Biochemist: An arginine stands out on one of the target's helices, beside a patch of aliphatic side chains. The target is a SmpA/OmlA domain-containing lipoprotein from an unclassified Gilvibacter, and the design is a 69-residue minibinder.

The target sequence: MKINFNILVLFFVFNNCTGQFNSDNWKNASSAIESRDNIRKNMVQDLMDNHLKESMTKEQILEMLGTPNNSSTENRVDRKVAKTLPDSLSAKKIVKLPKQDQANRIEELAKWRKAHAETMDLFIYNIGWAEMDPVFLYVRFEDSKVIDYWTGK

The starting binder: MSKYLSRRKLIKKAKKYLKELKKEKDKKKKGDIANYLLILIIAAMDNGIYGQELEDFFNEAYKFKKEVQ

Co-folded model of the target and the binder:
């Protein structure tokens, strides 16, 4: 059986199609917030699945992904903890209350957020757009080592 | 509460209401605006929209709410 050169070329092209992470392509992609080319967005799932790892250093992330569009310390409720918000504190429930009760419930929410907020050390990368919203890659560090990473709006 | 909420539209709306809140002199109306803005931000969080800018809007609106209580 002869291996056809066209089959080998097609196989090689298929293995390098969109969705595969490439550090140079990531770093060379436009990261302007208004850019809609989605080059980073198209490879970010492969990046998270096969290249990002817990315990990577900031230096390793910079080498792989380049300078983040934003590097900041933020005070946020972790997305997994945010899912534990009591239903009584949701906007859906609060808007149905009389206005005086809304004020009291918002006070409870403010206390809940204060009790569950964490200081997060983040690299934030512009990766593209999902229709009308920009999308970002977040990389969270603790002691200068990756402990979490996710995409979101 | 809108089920179709974009971060960009939210930020624009929040800035508008915060500007109105700062201009308002009537305590009751000021409280109503602050309450609406807080609920708007809570709805955004319920739809998975997070970030330091939303935290800052929440804290500022909450500060005005406390001032008129």
């Amino acid at each position: 059986m002869k291996i056809n050169f066209n089959i080998l070329v097609l196989f090689f092209v298929f293995n390098n199609c969109t969705g595969q992470f490439n550090s140079d392509n990531w770093k060379n992609a436009s990261s302007a917030i208004e850019s809609r080319d989605n080059i980073r967005k198209n490879m970010v799932q492969d990046l998270m699945d096969n290249h990002l790892k817990e315990s990577m250093t900031k230096e390793q992330i910079l080498e792989m992904l380049g300078t983040p569009n934003n590097s900041s310390t933020e005070n946020r409720v972790d997305r997994k903890v945010a899912k534990t918000l009591p239903d009584s504190l949701s906007a859906k429930k609060i808007v149905k209350l009389p206005k005086q009760d809304q004020a009291n419930r918002i006070e409870e929410l403010a206390k809940w957020r204060k009790a569950h907020a964490e200081t997060m050390d983040l690299f934030i990368y512009n990766i593209g757009w999902a229709e009308m919203d920009p999308v970002f890659l977040y990389v969270r560090f603790e002691d200068s080592k990756v402990i979490d990473y996710w995409t979101g709006k | 509460m809108s089920k179709y909420l974009s971060r960009r539209k939210l930020i624009k709306k929040a800035k508008k209401y915060l500007k109105e809140l700062k201009k308002e002199k009537d305590k009751k109306k000021k409280g109503d605006i602050a309450n609406y803005l807080l609920i708007l931000i809570i709805a955004a969080m319920d739809n998975g929209i997070y970030g330091q800018e939303l935290e800052d809007f929440f804290n500022e609106a909450y500060k005005f709410k406390k001032e008129v209580q």

How do they meet?

Structural biologist: The binder's second helix lies against target residues A91, I94, V95, I106 and L109, and its third runs along A103, E107 and A110. Both reach that arginine, R113. Every structure and binding effect here is a computational prediction rather than a measurement.

Biochemist: The first round mutates the binder from M to F at position 45 and K to H at position 65. True or false: predicted binding stays about equal?

Structural biologist: False; it improves, and this variant becomes the parent. On the second helix, F45 rests against the target's R113 as methionine did. On the third, H65 keeps contact with the target's A103 but gives up lysine's hydrogen bond there and its contact with I106. The binder's D32 also gains a salt bridge to the target's K99. An aromatic ring may suit arginine, though neither mutation is isolated.

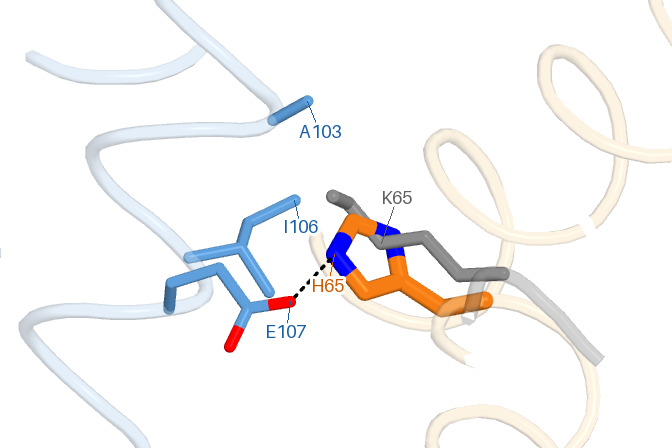
K to H at position 65 near A103, I106 and E107, with the old side chain gray, the new one orange and target residues blue. Each close-up shows one of several predicted models, with close polar atoms joined by dashes; some don't hold up in repeat predictions, and the text doesn't count them.

Biochemist: With Y to R at position 4 and E to N at position 55, would predicted binding suffer?

Structural biologist: No, it improves, giving a new parent. In the N-terminal loop, tyrosine had no steady partner, whereas R4 pairs with the target's acidic E131 and D133. On the third helix, N55 trades a salt bridge with the target's R113 for a hydrogen bond to the backbone of N75. Either change could be responsible.

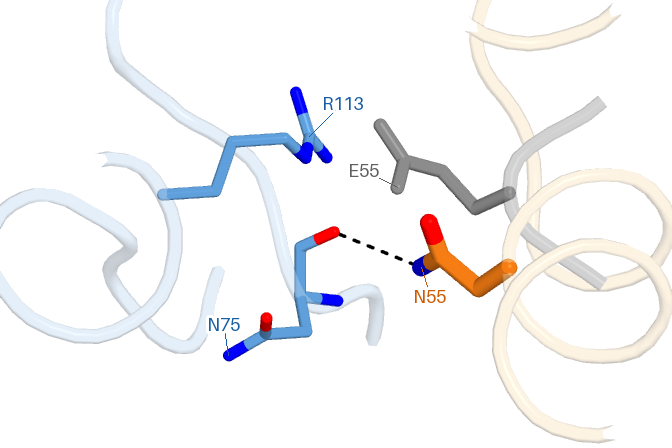
E to N at position 55, with the target's N75 and R113.

Biochemist: Does I to L at position 39, with Y to V at position 62, outperform the parent?

Structural biologist: No, it is predicted to bind far worse. On the second helix, L39 keeps the target's I94 and reaches I106, but loses V95 and Q102. On the third, V62 cannot make tyrosine's hydrogen bond to the target's E107 and only grazes A110. The binder's K66 loses its salt bridge to E107 too. Both mutations plausibly hurt.

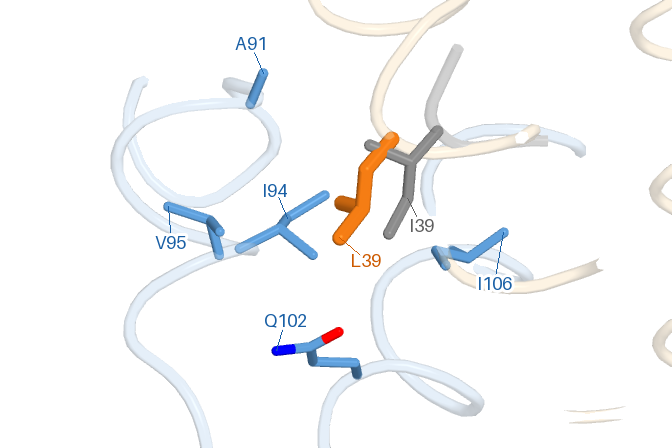
I to L at position 39, among the target's I94, V95, Q102 and I106.

Biochemist: Do F to D at position 45 and Y to H at position 62 raise, lower or preserve binding?

Structural biologist: They lower it sharply in the prediction. D45 forms a salt bridge with the target's R113, and H62 retains tyrosine's contacts with E107 and A110, so the contacts alone don't explain the drop. Both side chains are smaller and may bury less surface.

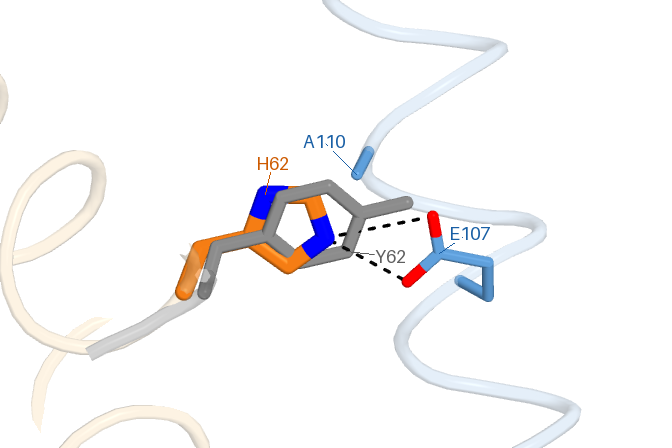
Y to H at position 62, beside the target's E107 and A110.

Biochemist: Give me a call on I to E at position 39 with G to R at position 51: keep, cut or indifferent?

Structural biologist: Cut; predicted binding is far worse. The complex can't be placed reliably, so the new contacts are unknown. Glutamate would bring a charge against the target's nonpolar I94 and V95, while arginine replaces a loop glycine that skims E74 and R76. Either might disrupt the fit.

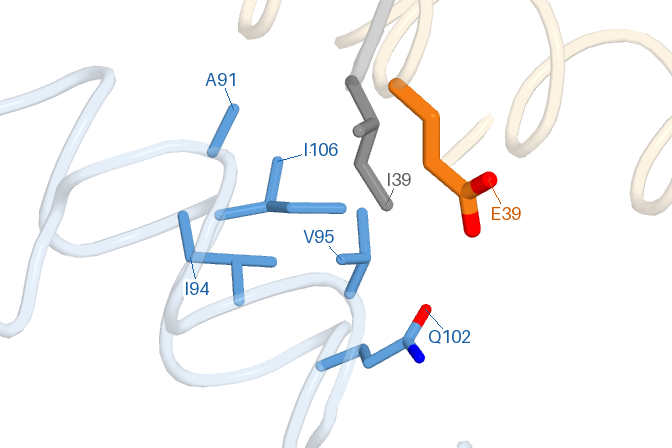
I to E at position 39, with the target's I94, V95, Q102 and I106.

Biochemist: Suppose I claim that S to A at position 6 with Q to L at position 69 binds about as well as the parent.

Structural biologist: The prediction says false; it binds far worse. Loop residue 6 loses its faint contact with the target's M132 and D133, and terminal residue 69 goes from brushing A103 to brushing E107. The binder's R7 also loses its hydrogen bond to the target's K153 backbone. Such marginal changes don't readily explain so large a loss.

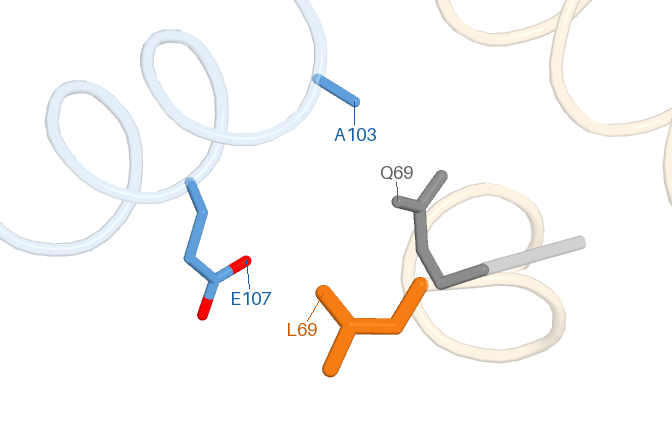
Q to L at position 69, near the target's A103 and E107.

Biochemist: Would binding suffer from L to I at position 5 and R to L at position 7?

Structural biologist: No, it is expected to hold steady, and the parent stays. Loop residue 5 grazes the target's D133 either way. On the first helix, L7 leans against the target's K153 instead of hydrogen bonding to it, and its backbone bonds to D133. New contacts from the binder's S6 and R8 may offset that change and the lost bond between its Y62 and the target's E107.

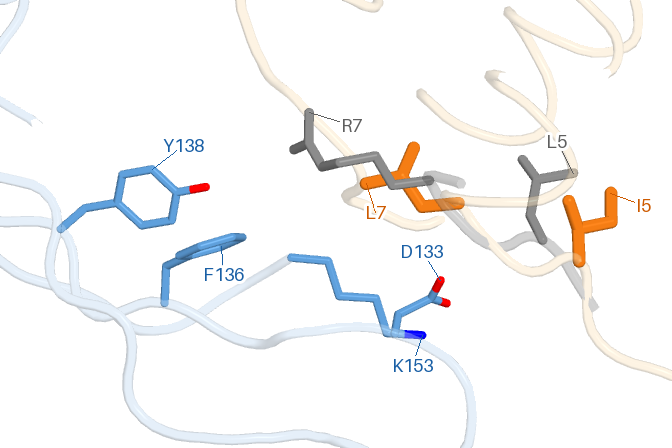
R to L at position 7 and L to I at position 5, with the target's D133, F136, Y138 and K153.

Biochemist: Does I to L at position 42, alone, beat the parent?

Structural biologist: No, it underperforms in the prediction. From the second helix, isoleucine touches the target's A91 and L109, but leucine keeps only L109. The two are equal in size and similarly hydrophobic, so the position of the branch probably matters.

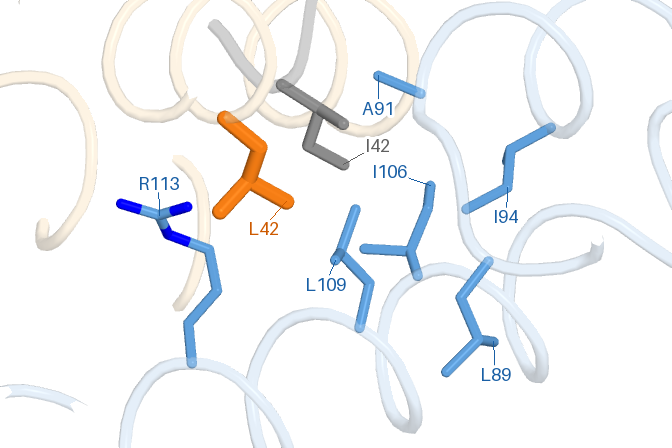
I to L at position 42, among target residues including A91, I94 and L109.

Biochemist: Which way does Q to R at position 69 move predicted binding?

Structural biologist: It preserves it, and the mutation isn't carried forward. Glutamine only brushed the target's A103, while arginine rests on it, hydrogen bonds to N104 and forms a salt bridge with E107. Exposed polar contacts at a flexible terminus may be worth little. The binder's R8 also comes near the target's like-charged R36.

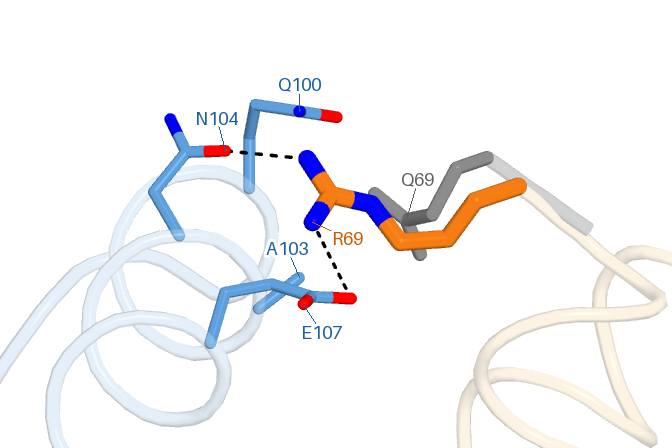
Q to R at position 69, with the target's Q100, A103, N104 and E107.

Biochemist: Keep, cut or indifferent on L to H at position 38?

Structural biologist: Cut; modelled binding worsens. This second-helix residue meets the target's I106 in both versions, but a polar ring is probably a poorer partner for isoleucine. The salt bridge from the binder's K66 to the target's E107 also disappears.

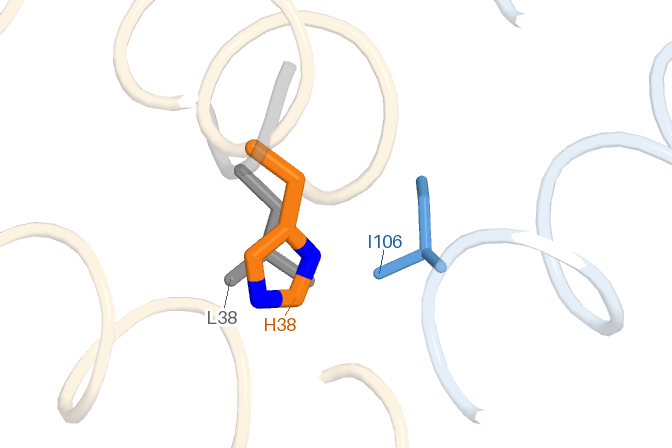
L to H at position 38, against the target's I106.

Biochemist: True or false: R to K at position 4 with D to F at position 46 binds about like the parent?

Structural biologist: False; it is predicted to be far worse. K4 keeps the charge but not the salt bridges to the target's E131 and D133. On the second helix, D46 touched the target's S90 and hydrogen bonded to the backbone of A91. Phenylalanine can't make that bond and turns to A82, L85 and W112, while the binder's I42 also loses A91. The new hydrophobic contacts apparently don't cover the combined losses.

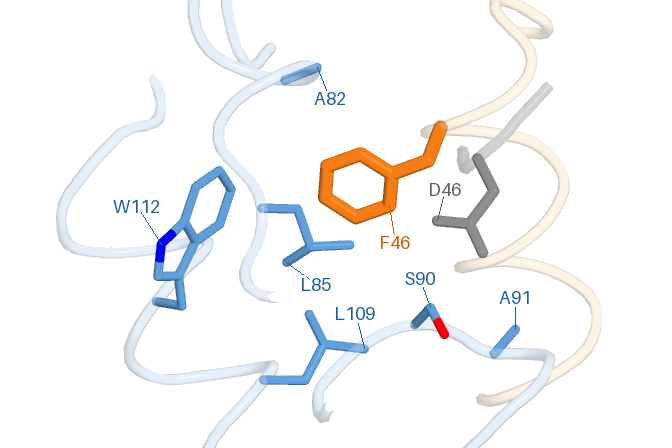
D to F at position 46, with the target's A82, L85, S90, A91 and W112.

Biochemist: If we make F to W at position 45, does binding suffer?

Structural biologist: No, it is predicted to improve, and this becomes the parent. The partner is still the target's R113. With nothing else mutated, tryptophan gets the credit, probably because its broader, electron-rich ring covers more of the arginine and favors a cation–π interaction.

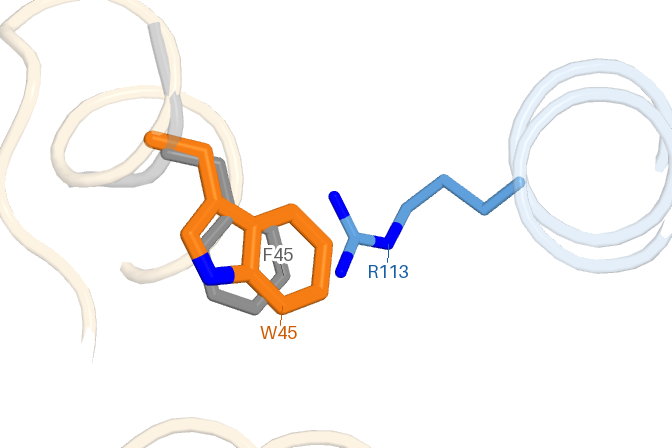
F to W at position 45, against the target's R113.

Biochemist: Does I to L at position 39 with W to F at position 45 outperform that parent?

Structural biologist: No, computed binding falls far below it. F45 returns the smaller ring to the target's R113, undoing the previous gain. L39 holds I94 and I106 but again loses V95 and Q102, which suggests that isoleucine fits this patch better.

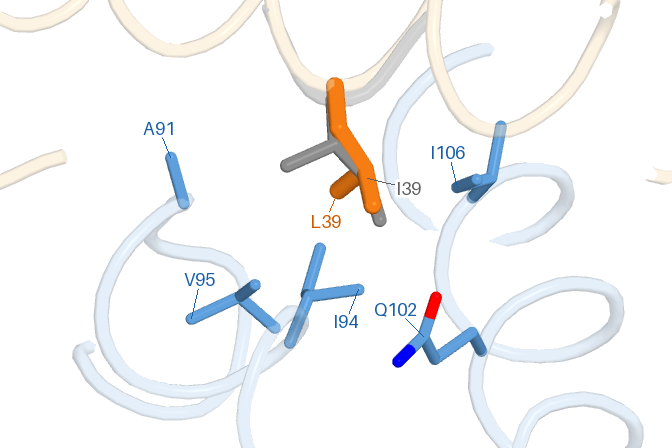
I to L at position 39, facing the target's I94, V95, Q102 and I106.

Biochemist: Does N to I at position 35 raise, lower or preserve binding?

Structural biologist: It preserves predicted binding, so the parent stays. On the second helix, I35 adds the target's Q102 to asparagine's contact with I106, but the binder's I39 loses I106. The neighbors may simply be redistributing the same surface.

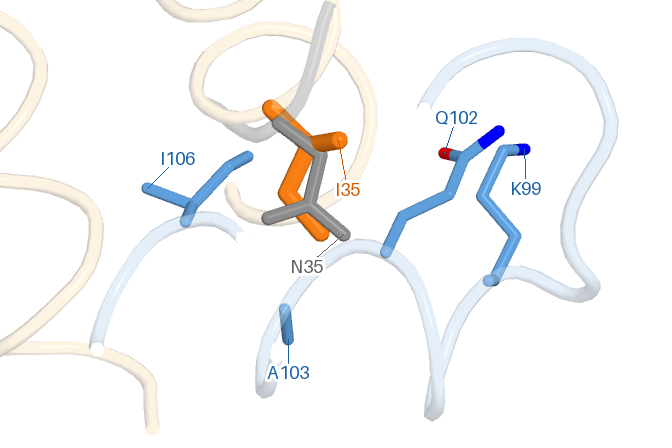
N to I at position 35, near the target's K99, Q102, A103 and I106.

Biochemist: What is your call on N to I at position 35 together with L to Q at position 40?

Structural biologist: Indifferent; predicted binding is flat. I35 now reaches the target's A103 as well as Q102 and I106, again without benefit. Its helix neighbor at position 40 has no steady target contact as leucine or glutamine, which may explain the tolerance.

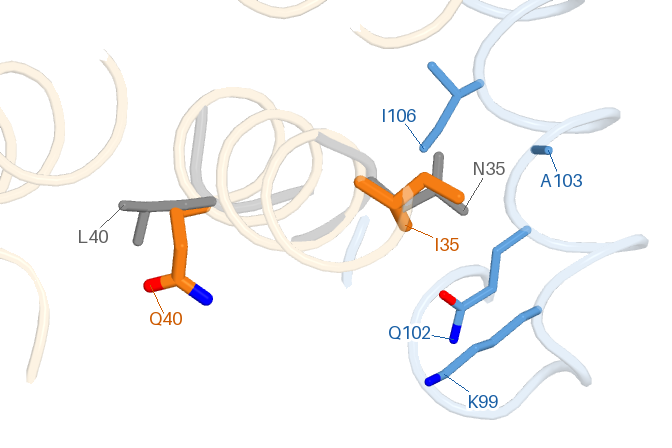
N to I at position 35 and L to Q at position 40, with the target's Q102, A103 and I106.

Biochemist: My claim is that D to V at position 46 leaves binding about equal. True or false?

Structural biologist: False; this single mutation is predicted to make it far worse. Valine touches the target's L85 but gives up S90 and the hydrogen bond to A91's backbone. The binder's I39, I42 and I49 lose contacts as well. As with phenylalanine, removing the aspartate seems to cost an anchor that positions the helix.

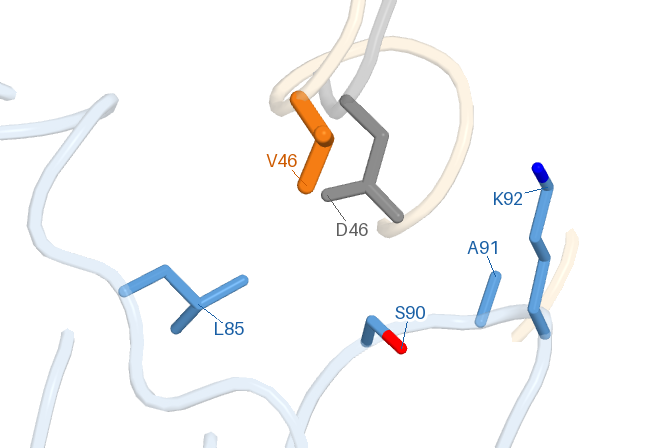
D to V at position 46, with the target's L85, S90, A91 and K92.

Biochemist: Would S to L at position 2 with W to F at position 45 hurt binding?

Structural biologist: Yes, predicted binding suffers. Residue 2, in the N-terminal loop, has no stable partner either way. F45 still meets the target's R113, but the binder's I49 loses the target's K153. The smaller ring is the likely cause. The drop is milder than when F45 came with L39, which points to a separate cost for that leucine.

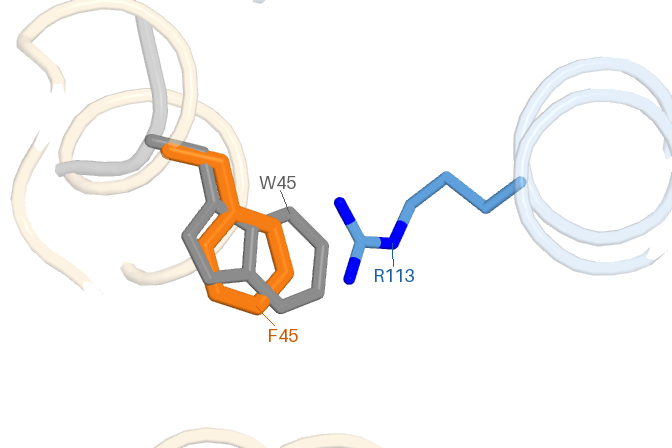
W to F at position 45, beside the target's R113.

Biochemist: Does H to L at position 65 with Q to R at position 69 outperform the parent?

Structural biologist: No, they are predicted to perform alike. L65 touches the target's A103 as histidine did, and R69 again engages A103, N104 and E107. Meanwhile the binder's N35 and I39 lose the target's I106, so gains and losses may cancel.

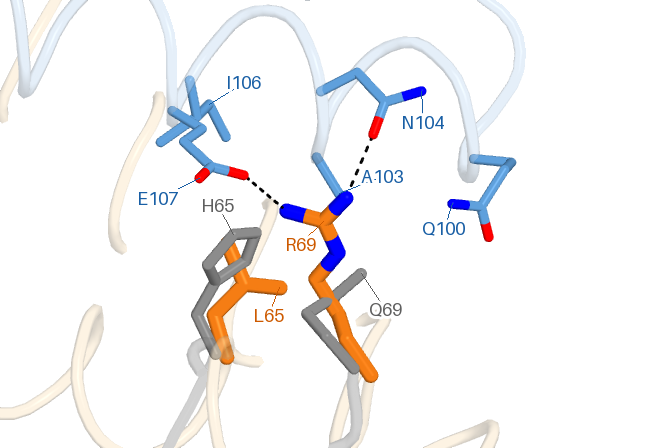
Q to R at position 69 and H to L at position 65, with the target's A103, N104, I106 and E107.

Biochemist: Which design is best overall?

Structural biologist: The parent from round twelve, which carries R4, W45, N55 and H65. It has a confidently modelled interface and is predicted to bind far better than the start.

Its sequence: MSKRLSRRKLIKKAKKYLKELKKEKDKKKKGDIANYLLILIIAAWDNGIYGQELNDFFNEAYKFHKEVQ

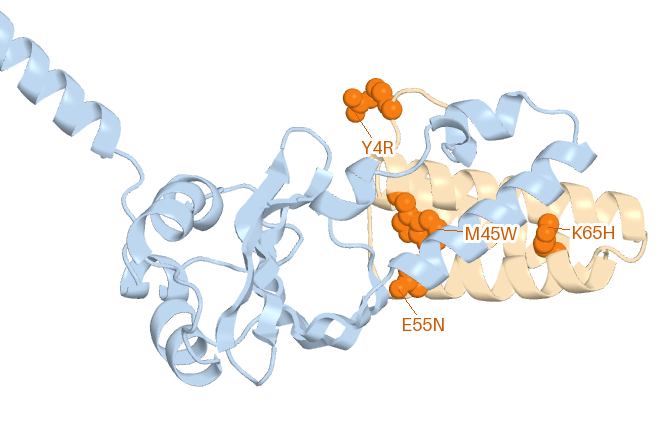
The final complex, with the target pale blue, the binder pale orange and side chains that differ from the start as orange spheres.

Biochemist: So what does this target want from a binder?

Structural biologist: The predictions put most weight on the second helix. They favor tryptophan at position 45 against the target's R113, and aspartate at 46 to hydrogen bond to the backbone of A91. The target's aliphatic patch favors leucine at 38 against I106, isoleucine at 39 against I94 and V95, and isoleucine at 42 against A91 and L109.

With less certainty, because these positions changed only in pairs, they favor tyrosine at 62 beside the target's E107 and A110, asparagine at 55 for the N75 backbone, and arginine at 4, although its salt bridges don't persist in the final model. Binder positions 35, 40 and 65 look tolerant, and extra polar contacts from 69 bring no predicted gain.

The predictions argue against hydrophobic replacements at 46, a smaller side chain at 45, polar or charged residues in the aliphatic patch, and treating leucine as interchangeable with isoleucine there.